# Substitutions in a minibinder against a Myxococcaceae antioxidant domain protein

The target is an alkyl hydroperoxide reductase subunit C/thiol specific antioxidant domain-containing protein from Myxococcaceae.

Target sequence: MPTHPIPLTLLDPDGGWINAPVHVSELDELPVLLHFFSMAQDADSNDFASLQRFLSELGPRGLRVIGVDVTHSARELRDTNAVEAFAREQGLAYPIAVDDGSMAQVYGVKQTPAWLVFDADGWLRHHLTGPDAARRVRPLLERFTQYDTSAAAPAP

Starting binder sequence: MKLSRKRLRQMYQVVLAAENLEDRADWLDGLSDENLEELIRIAEEAGGEDASRAAREFIREIRERRAA

Structure prediction before any mutation:
């Protein structure tokens, strides 16, 4: 039984999706990384290059990466054009949920950027913030992707 | 910020599942009075007057901590 019972099913953005909607049922049996960010604070972060690298290297092993933009207030949710432009400028191909801060609050995200790692059963296992979080999260992601590599195992 | 009933129901479930009182208080500490009153209504829908009374008492304790 998880010690912090926060499920992936809370992933339900009020502002919709950039780069294609995701239904949580599509994430069954897959490790998931949520990256909470604010365009106002995090635009110059190295995080986005790291996320693309994680997706390229660990995606074939089952890792799913989902961004969560928390830049907007509830009144501003119709401003998704800025998130679309940001994703295009940064080359972000993974899905991005648009949040007004309320999903961040139910996930306990008090500051951005925040890295939330969910296991394949859909439970939150790690919440990382602060310096070098991208470096610190990588071995966790590698551990969670080792369990489900049989279908993608290297050919003999 | 004002949370929708959807988010408040999610918050209620996370708070119910929290392992200790401090985690529960942390989840509720950032909620406005308007959100807390709606959370109490959600508790009543889920567990009746006993649940809403327990929620009111717990929230009153959190408000006292904020005033200290």
């Amino acid at each position: 039984m998880p010690t912090h019972p926060i499920p992936l099913t809370l992933l339900d953005p009020d502002g919709g999706w950039i780069n294609a909607p995701v239904h949580v049922s599509e994430l069954d049996e897959l490790p998931v990384l949520l990256h909470f960010f604010s365009m106002a604070q995090d635009a110059d972060s190295n995080d986005f290059a790291s996320l693309q690298r994680f997706l390229s290297e660990l995606g074939p092993r089952g890792l799913r990466v989902i961004g969560v933009d928390v830049t907007h207030s509830a009144r501003e949710l119709r401003d998704t054009n800025a998130v679309e432009a940001f994703a295009r400028e940064q080359g972000l191909a993974y899905p991005i949920a648009v949040d007004d801060g309320s999903m961040a609050q139910v996930y306990g995200v008090k500051q951005t950027p925040a890295w939330l790692v969910f296991d394949a059963d859909g439970w939150l296992r790690h919440h990382l913030t602060g310096p070098d979080a991208a470096r610190r999260v990588r071995p966790l992601l590698e551990r969670f992707t080792q369990y489900d590599t049989s279908a993608a195992a290297p050919a003999p | 910020m004002k949370l929708s009933r959807k988010r408040l129901r999610q918050m209620y479930q996370v708070v119910l599942a929290a392992e200790n009182l401090e985690d529960r208080a942390d989840w509720l500490d950032g909620l406005s009075d308007e959100n807390l009153e709606e959370l109490i209504r959600i508790a009543e829908e889920a567990g009746g007057e006993d649940a809403s009374r327990a929620a009111r008492e717990f929230i009153r304790e959190i408000r006292e901590r904020r005033a200290a």

All structures and outcomes here are computed predictions, with no laboratory measurement behind them.

## Trial 1: Met1→Leu/Asp26→Ile

What does Met1→Leu/Asp26→Ile do to the starting binder?

Prediction: Predicted binding is weaker. The binder's Met1 lay against target Asp100 and Ser102, while its Asp26 had no consistent partner. The variant cannot be placed reliably on the target, leaving the cause unclear. The starting design remains the current lead.

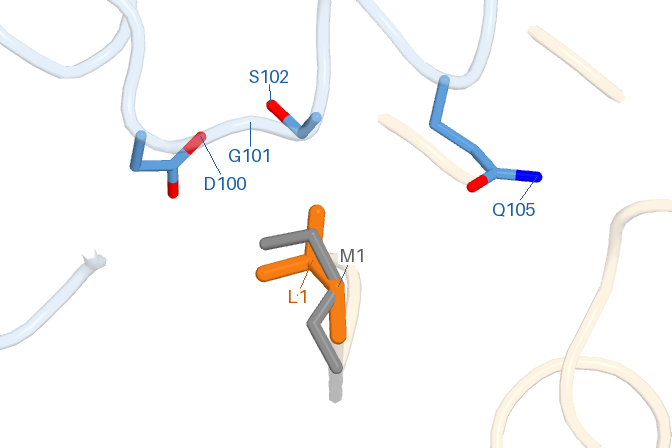
Met1→Leu near target Asp100, Ser102 and Gln105, with the old side chain gray, the new one orange and target residues blue. The close-ups each come from a single predicted structure, whose polar contacts are dashed; a bond that most other predictions lack is treated as absent in the text.

## Trial 2: Met1→His/Gln10→Met

How does the binder fare with Met1→His/Gln10→Met?

Prediction: It is expected to bind much more weakly. Histidine puts a polar ring beside target Asp100 and Ser102, and methionine removes the amide of binder Gln10, which touched target Leu10 from helix 1. No dependable complex emerges to show which matters.

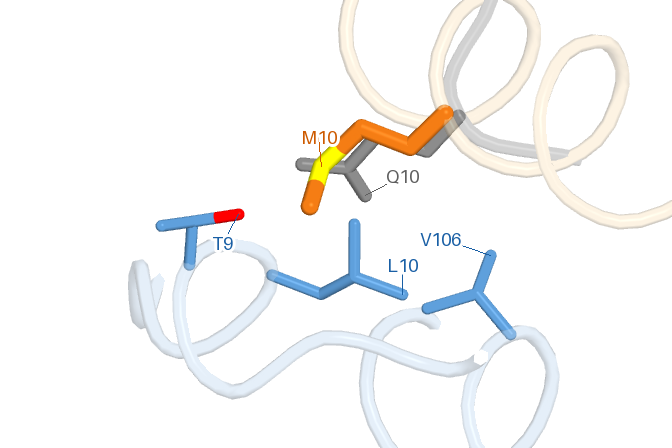
Gln10→Met overlaid on the earlier pose, with target Thr9, Leu10 and Val106.

## Trial 3: Gln10→Leu/Glu19→Arg

Does Gln10→Leu/Glu19→Arg help or hurt?

Prediction: Modelled binding is far weaker. Leucine might seem a natural partner for target Leu10, and the binder's loop residue Glu19 only grazed target Pro2. The old contacts therefore explain little, and the new ones are uncertain.

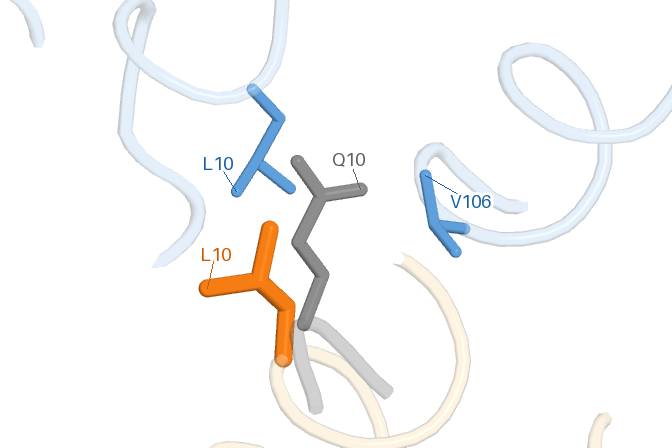
Gln10→Leu superimposed on the earlier pose, beside target Leu10 and Val106.

## Trial 4: Arg7→Glu/Gln10→Ile

What follows from Arg7→Glu/Gln10→Ile in helix 1?

Prediction: Much weaker binding is predicted, with no reliable placement. Binder Arg7 formed a salt bridge with target Asp14, hydrogen-bonded to Ser102 and the backbone of Leu10 and Asp12, and lay against Ser102, Met103 and Val106. Glutamate cannot donate those bonds and may be repelled by the aspartates, though isoleucine could also contribute.

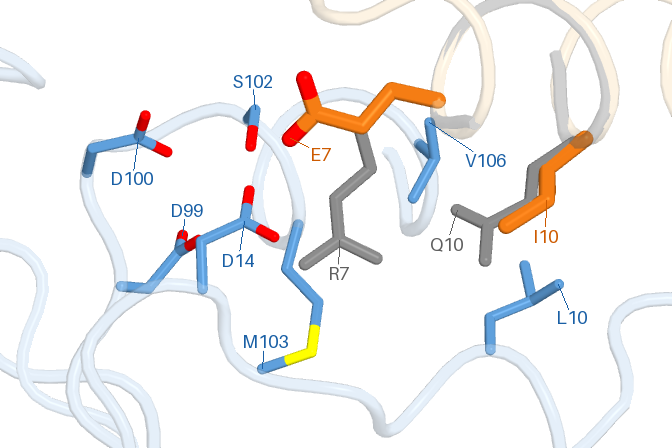
Arg7→Glu/Gln10→Ile on the earlier pose, with target Leu10, Asp14, Ser102 and Val106.

## Trial 5: Met1→Tyr/Ala17→Tyr

What is the effect of adding aromatic rings through Met1→Tyr/Ala17→Tyr?

Prediction: Computed binding becomes far weaker. The binder's small Ala17, in helix 1, rested on target Pro5, and its flexible Met1 on target Asp100 and Ser102. Tyrosine may be too bulky at either site, but the variant's geometry is unresolved.

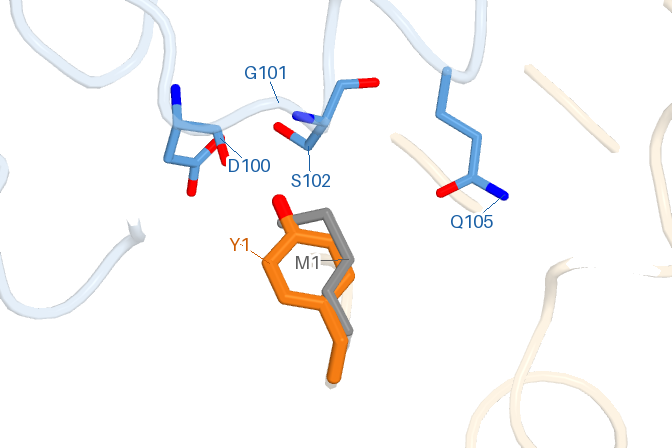
Met1→Tyr overlaid on the earlier pose, near target Asp100, Gly101, Ser102 and Gln105.

## Trial 6: Arg7→Met/Ala17→Lys

How does Arg7→Met/Ala17→Lys, which moves a positive charge along helix 1, compare with the current lead?

Prediction: Binding is predicted to be weaker, and the pose is uncertain. Methionine could preserve some of arginine's packing on target Val106, but cannot reproduce its polar bonds. Lysine meanwhile brings a charge near the target's nonpolar Pro5.

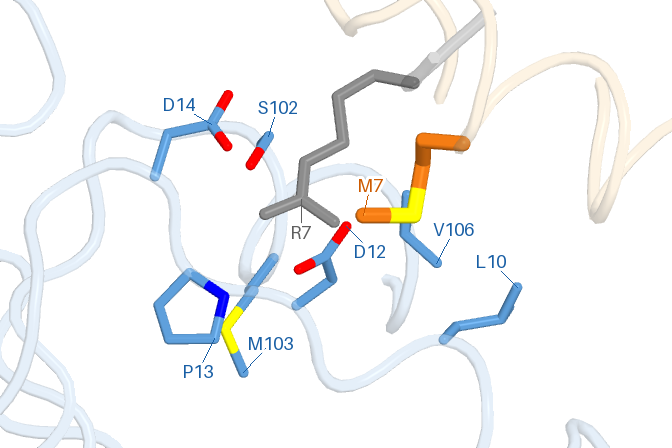
Arg7→Met with target Leu10, Asp12, Asp14 and Ser102.

## Trial 7: Arg7→Met/Trp27→Asn

What happens with Arg7→Met/Trp27→Asn?

Prediction: This pair gives much weaker predicted binding and no trustworthy pose. Binder Trp27, in helix 2, covered target Ile6, Val106, Tyr107 and Gly108. Small, polar asparagine probably cannot fill that space, compounding the loss of arginine's hydrogen bonds.

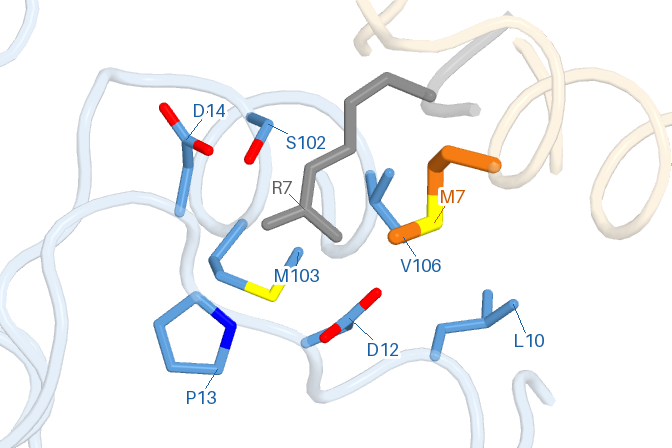
Arg7→Met among target Asp12, Asp14, Met103 and Val106.

## Trial 8: Met11→Phe/Val14→Trp

How does the interface respond to Met11→Phe/Val14→Trp?

Prediction: Far weaker binding is expected. In helix 1, binder Met11 leaned on target Gln105 and Val106, while binder Val14 brushed target Ile6, Leu10 and Val106. The rings may crowd this largely hydrophobic patch, although no reliable structure confirms it.

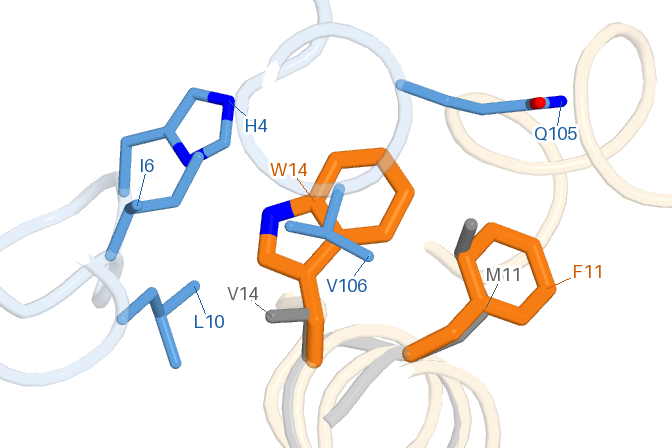
Met11→Phe/Val14→Trp on the earlier pose, with target Ile6, Leu10, Gln105 and Val106.

## Trial 9: Lys6→Glu/Arg7→Glu

What does the charge reversal Lys6→Glu/Arg7→Glu bring?

Prediction: Predicted binding is much weaker, with no settled placement. Binder Lys6 formed salt bridges with target Asp12 and Asp14, and binder Arg7 shared the latter partner. Glutamates would face these acids with like charge, making repulsion a plausible cause.

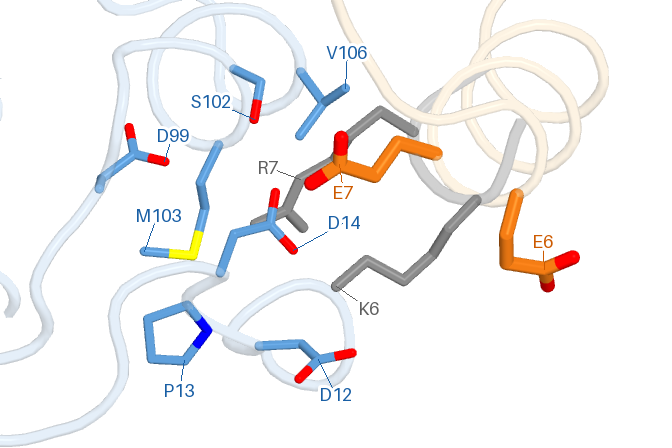
Lys6→Glu/Arg7→Glu overlaid on the earlier pose, near target Asp12, Asp14 and Ser102.

## Trial 10: Gly30→Thr/Phe58→Val

What comes of Gly30→Thr/Phe58→Val, in helices 2 and 4?

Prediction: Predicted binding is much stronger, and this variant becomes the current lead. Binder position 30 only skims target Gln105 before and after, and position 58 has no lasting contact, so direct interactions do not explain the gain.

Elsewhere, the binder's Met1 backbone and Leu3 now engage target Gln105, and its Arg24 hydrogen-bonds to the target's Pro5 backbone. Binder Lys6 loses its bond to the target's Asp12 backbone, and binder Arg7 releases target Asp14 and Met103. Altered packing within the binder may have shifted how it sits.

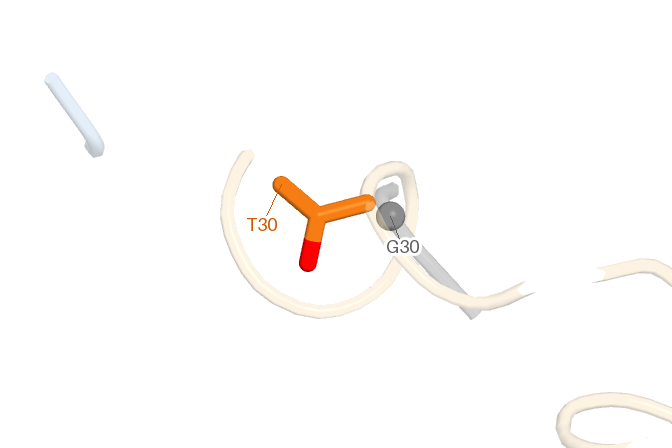
Gly30→Thr, with the earlier binder laid onto the variant's pose and no target residue near enough to draw.

## Trial 11: Met11→Val/Arg63→Leu

How does the current lead respond to Met11→Val/Arg63→Leu?

Prediction: Modelled binding is stronger, so both substitutions are carried forward. Binder Met11 pressed on target Val106, whereas valine only grazes Val106 and Leu10. Binder position 63, in helix 4, has no steady contact either way.

Binder Val14 now meets target Leu10, and binder Asp26 gains contact with target Pro2 and a hydrogen bond to the Thr3 backbone. The shorter valine may let these residues settle closer, but neither substitution is tested alone.

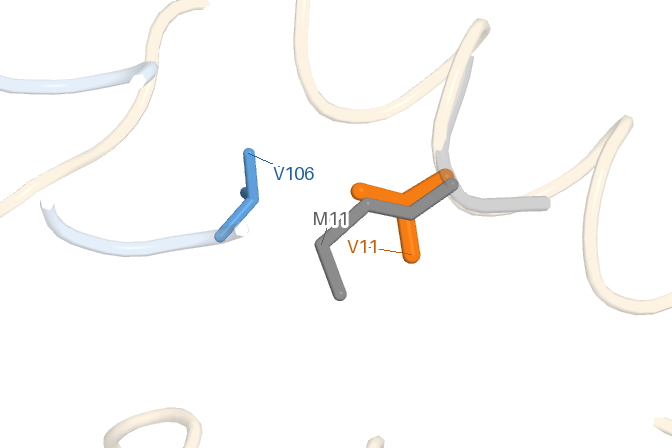
Met11→Val beside target Val106.

## Trial 12: Arg7→Pro/Asp26→Asn

Which way does Arg7→Pro/Asp26→Asn move the design?

Prediction: Expected binding is far weaker, and the complex is poorly defined. Proline cannot make arginine's hydrogen bonds to target Leu10, Asp12 and Ser102, and may distort helix 1. Asparagine could also disturb the bonds between binder Asp26 and target Thr3.

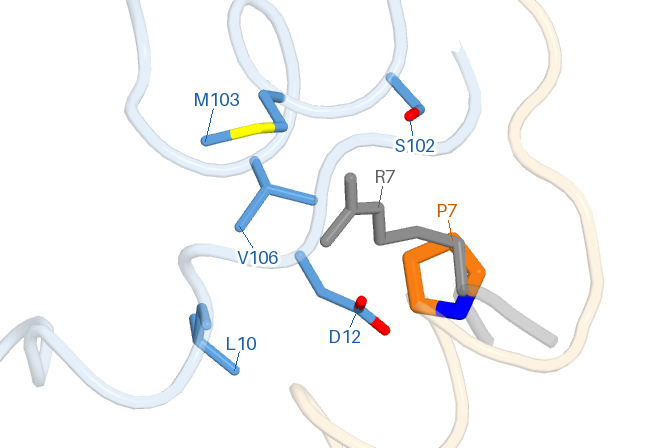
Arg7→Pro with target Leu10, Asp12, Ser102 and Val106.

## Trial 13: Arg7→Glu/Arg24→Leu

What if two arginines change, as in Arg7→Glu/Arg24→Leu?

Prediction: The result is much weaker computed binding, without a dependable pose. Binder Arg24, in helix 2, hydrogen-bonded to the target backbone at His4 and Pro5, as binder Arg7 did at Leu10 and Asp12. Neither new side chain can donate such bonds, so both anchors are probably lost.

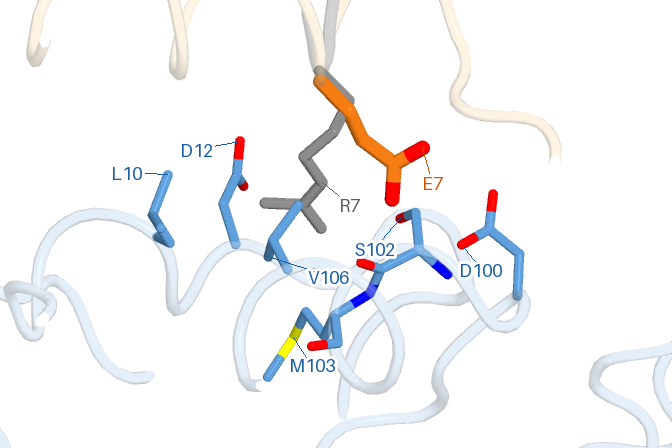
Arg7→Glu superimposed on the earlier pose, with target Leu10, Asp12, Asp100 and Ser102.

## Trial 14: Arg7→Lys/Val11→Met

How does Arg7→Lys/Val11→Met fare, keeping the charge and restoring methionine?

Prediction: Binding is predicted to be far weaker. Lysine retains arginine's backbone hydrogen bonds and packing but loses the bond to target Ser102, while methionine again rests on target Val106.

Binder Val14 and Asp26 lose their packing on target Leu10 and Pro2, respectively, and binder Arg24 loses its bond to the target's His4 backbone. That packing appeared in trial 11, suggesting that methionine props the surfaces apart, though lysine may share the blame.

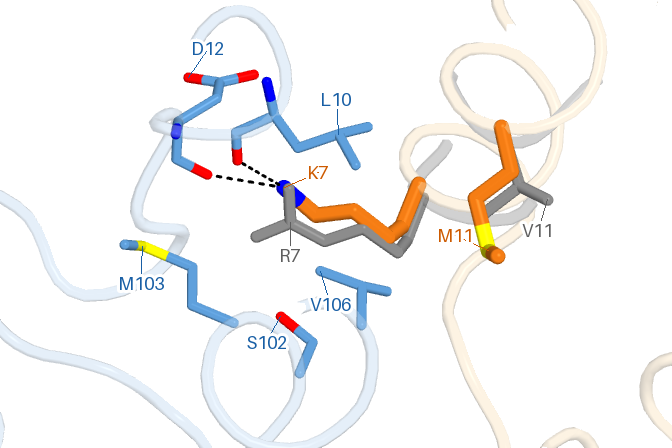
Arg7→Lys/Val11→Met near target Leu10, Asp12, Ser102 and Val106.

## Trial 15: Lys6→Asp/Trp27→Asp

What do the aspartates of Lys6→Asp/Trp27→Asp do?

Prediction: They make modelled binding much weaker and the placement uncertain. Binder Lys6 paired with target Asp12, while binder Trp27 covered target Pro2, Ile6 and Leu10 and hydrogen-bonded to the Val106 backbone. Aspartate likely suits neither the acidic site nor the hydrophobic one.

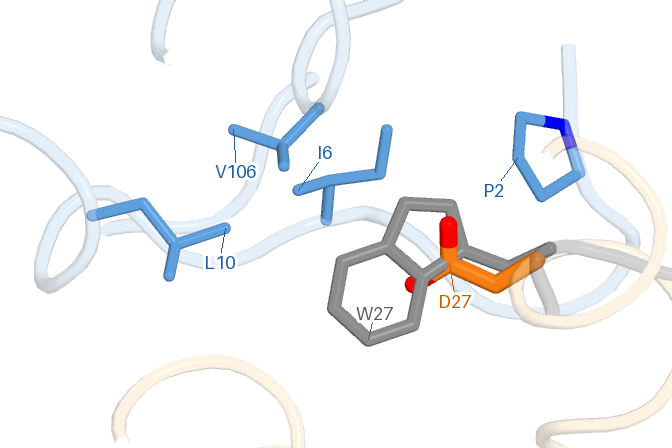
Trp27→Asp on the earlier pose, with target Pro2, Ile6, Leu10 and Val106.

## Trial 16: Lys6→Arg/Arg24→Asn

Where does Lys6→Arg/Arg24→Asn leave the design?

Prediction: Predicted binding is far weaker. The binder's new Arg6 keeps the salt bridge to target Asp12 and adds a bond to its backbone, and both Arg6 and Arg7 reach target Asp14. However, binder Asn24 scarcely reaches target His4, and binder Asp26 loses its packing on target Pro2 and Thr3 and its bond to the Thr3 backbone. The losses along helix 2 appear to outweigh the added charge pairing.

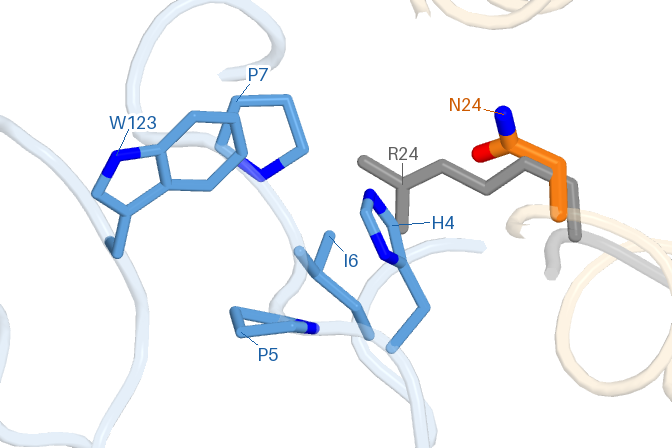
Arg24→Asn with target His4, Pro5, Ile6, Pro7 and Trp123.

## The resulting design and what the target wants

The best design comes from trial 11 and carries Met11→Val/Gly30→Thr/Phe58→Val/Arg63→Leu. Its predicted binding is much stronger than the starting binder's, and its interface is modelled with confidence.

Final binder sequence: MKLSRKRLRQVYQVVLAAENLEDRADWLDTLSDENLEELIRIAEEAGGEDASRAAREVIREILERRAA

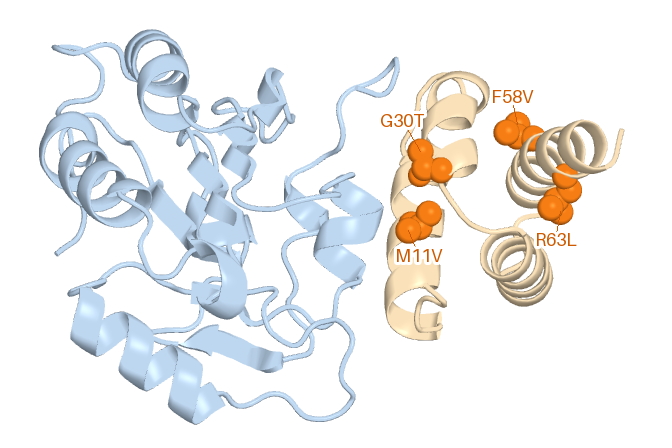
The whole final complex, with the target pale blue, the binder pale orange and side chains that differ from the start as orange spheres.

On binder helix 1, the predictions favor a positive residue at position 6 facing target Asp12, and arginine at position 7 to reach both target Ser102 and the backbone of Leu10 and Asp12. They also favor a polar Gln10, which now hydrogen-bonds to target Asp12, and compact side chains at binder positions 11, 14 and 17. Ahead of the helix, the binder's Met1 and Leu3 supply packing around target Ser102.

On helix 2, the predictions favor Arg24 as a donor to the target's His4 and Pro5 backbone, Asp26 as a partner for target Thr3, and the broad Trp27 ring over target Pro2, Ile6 and Leu10. Binder Thr30, Val58 and Leu63 accompany the gains with little or no direct contact.

The predictions disfavor acidic residues at binder positions 6 and 7, added aromatic bulk along helix 1, and replacement of Arg7, Arg24 or Trp27. Because every substitution comes paired with another, these preferences for individual positions remain inferences.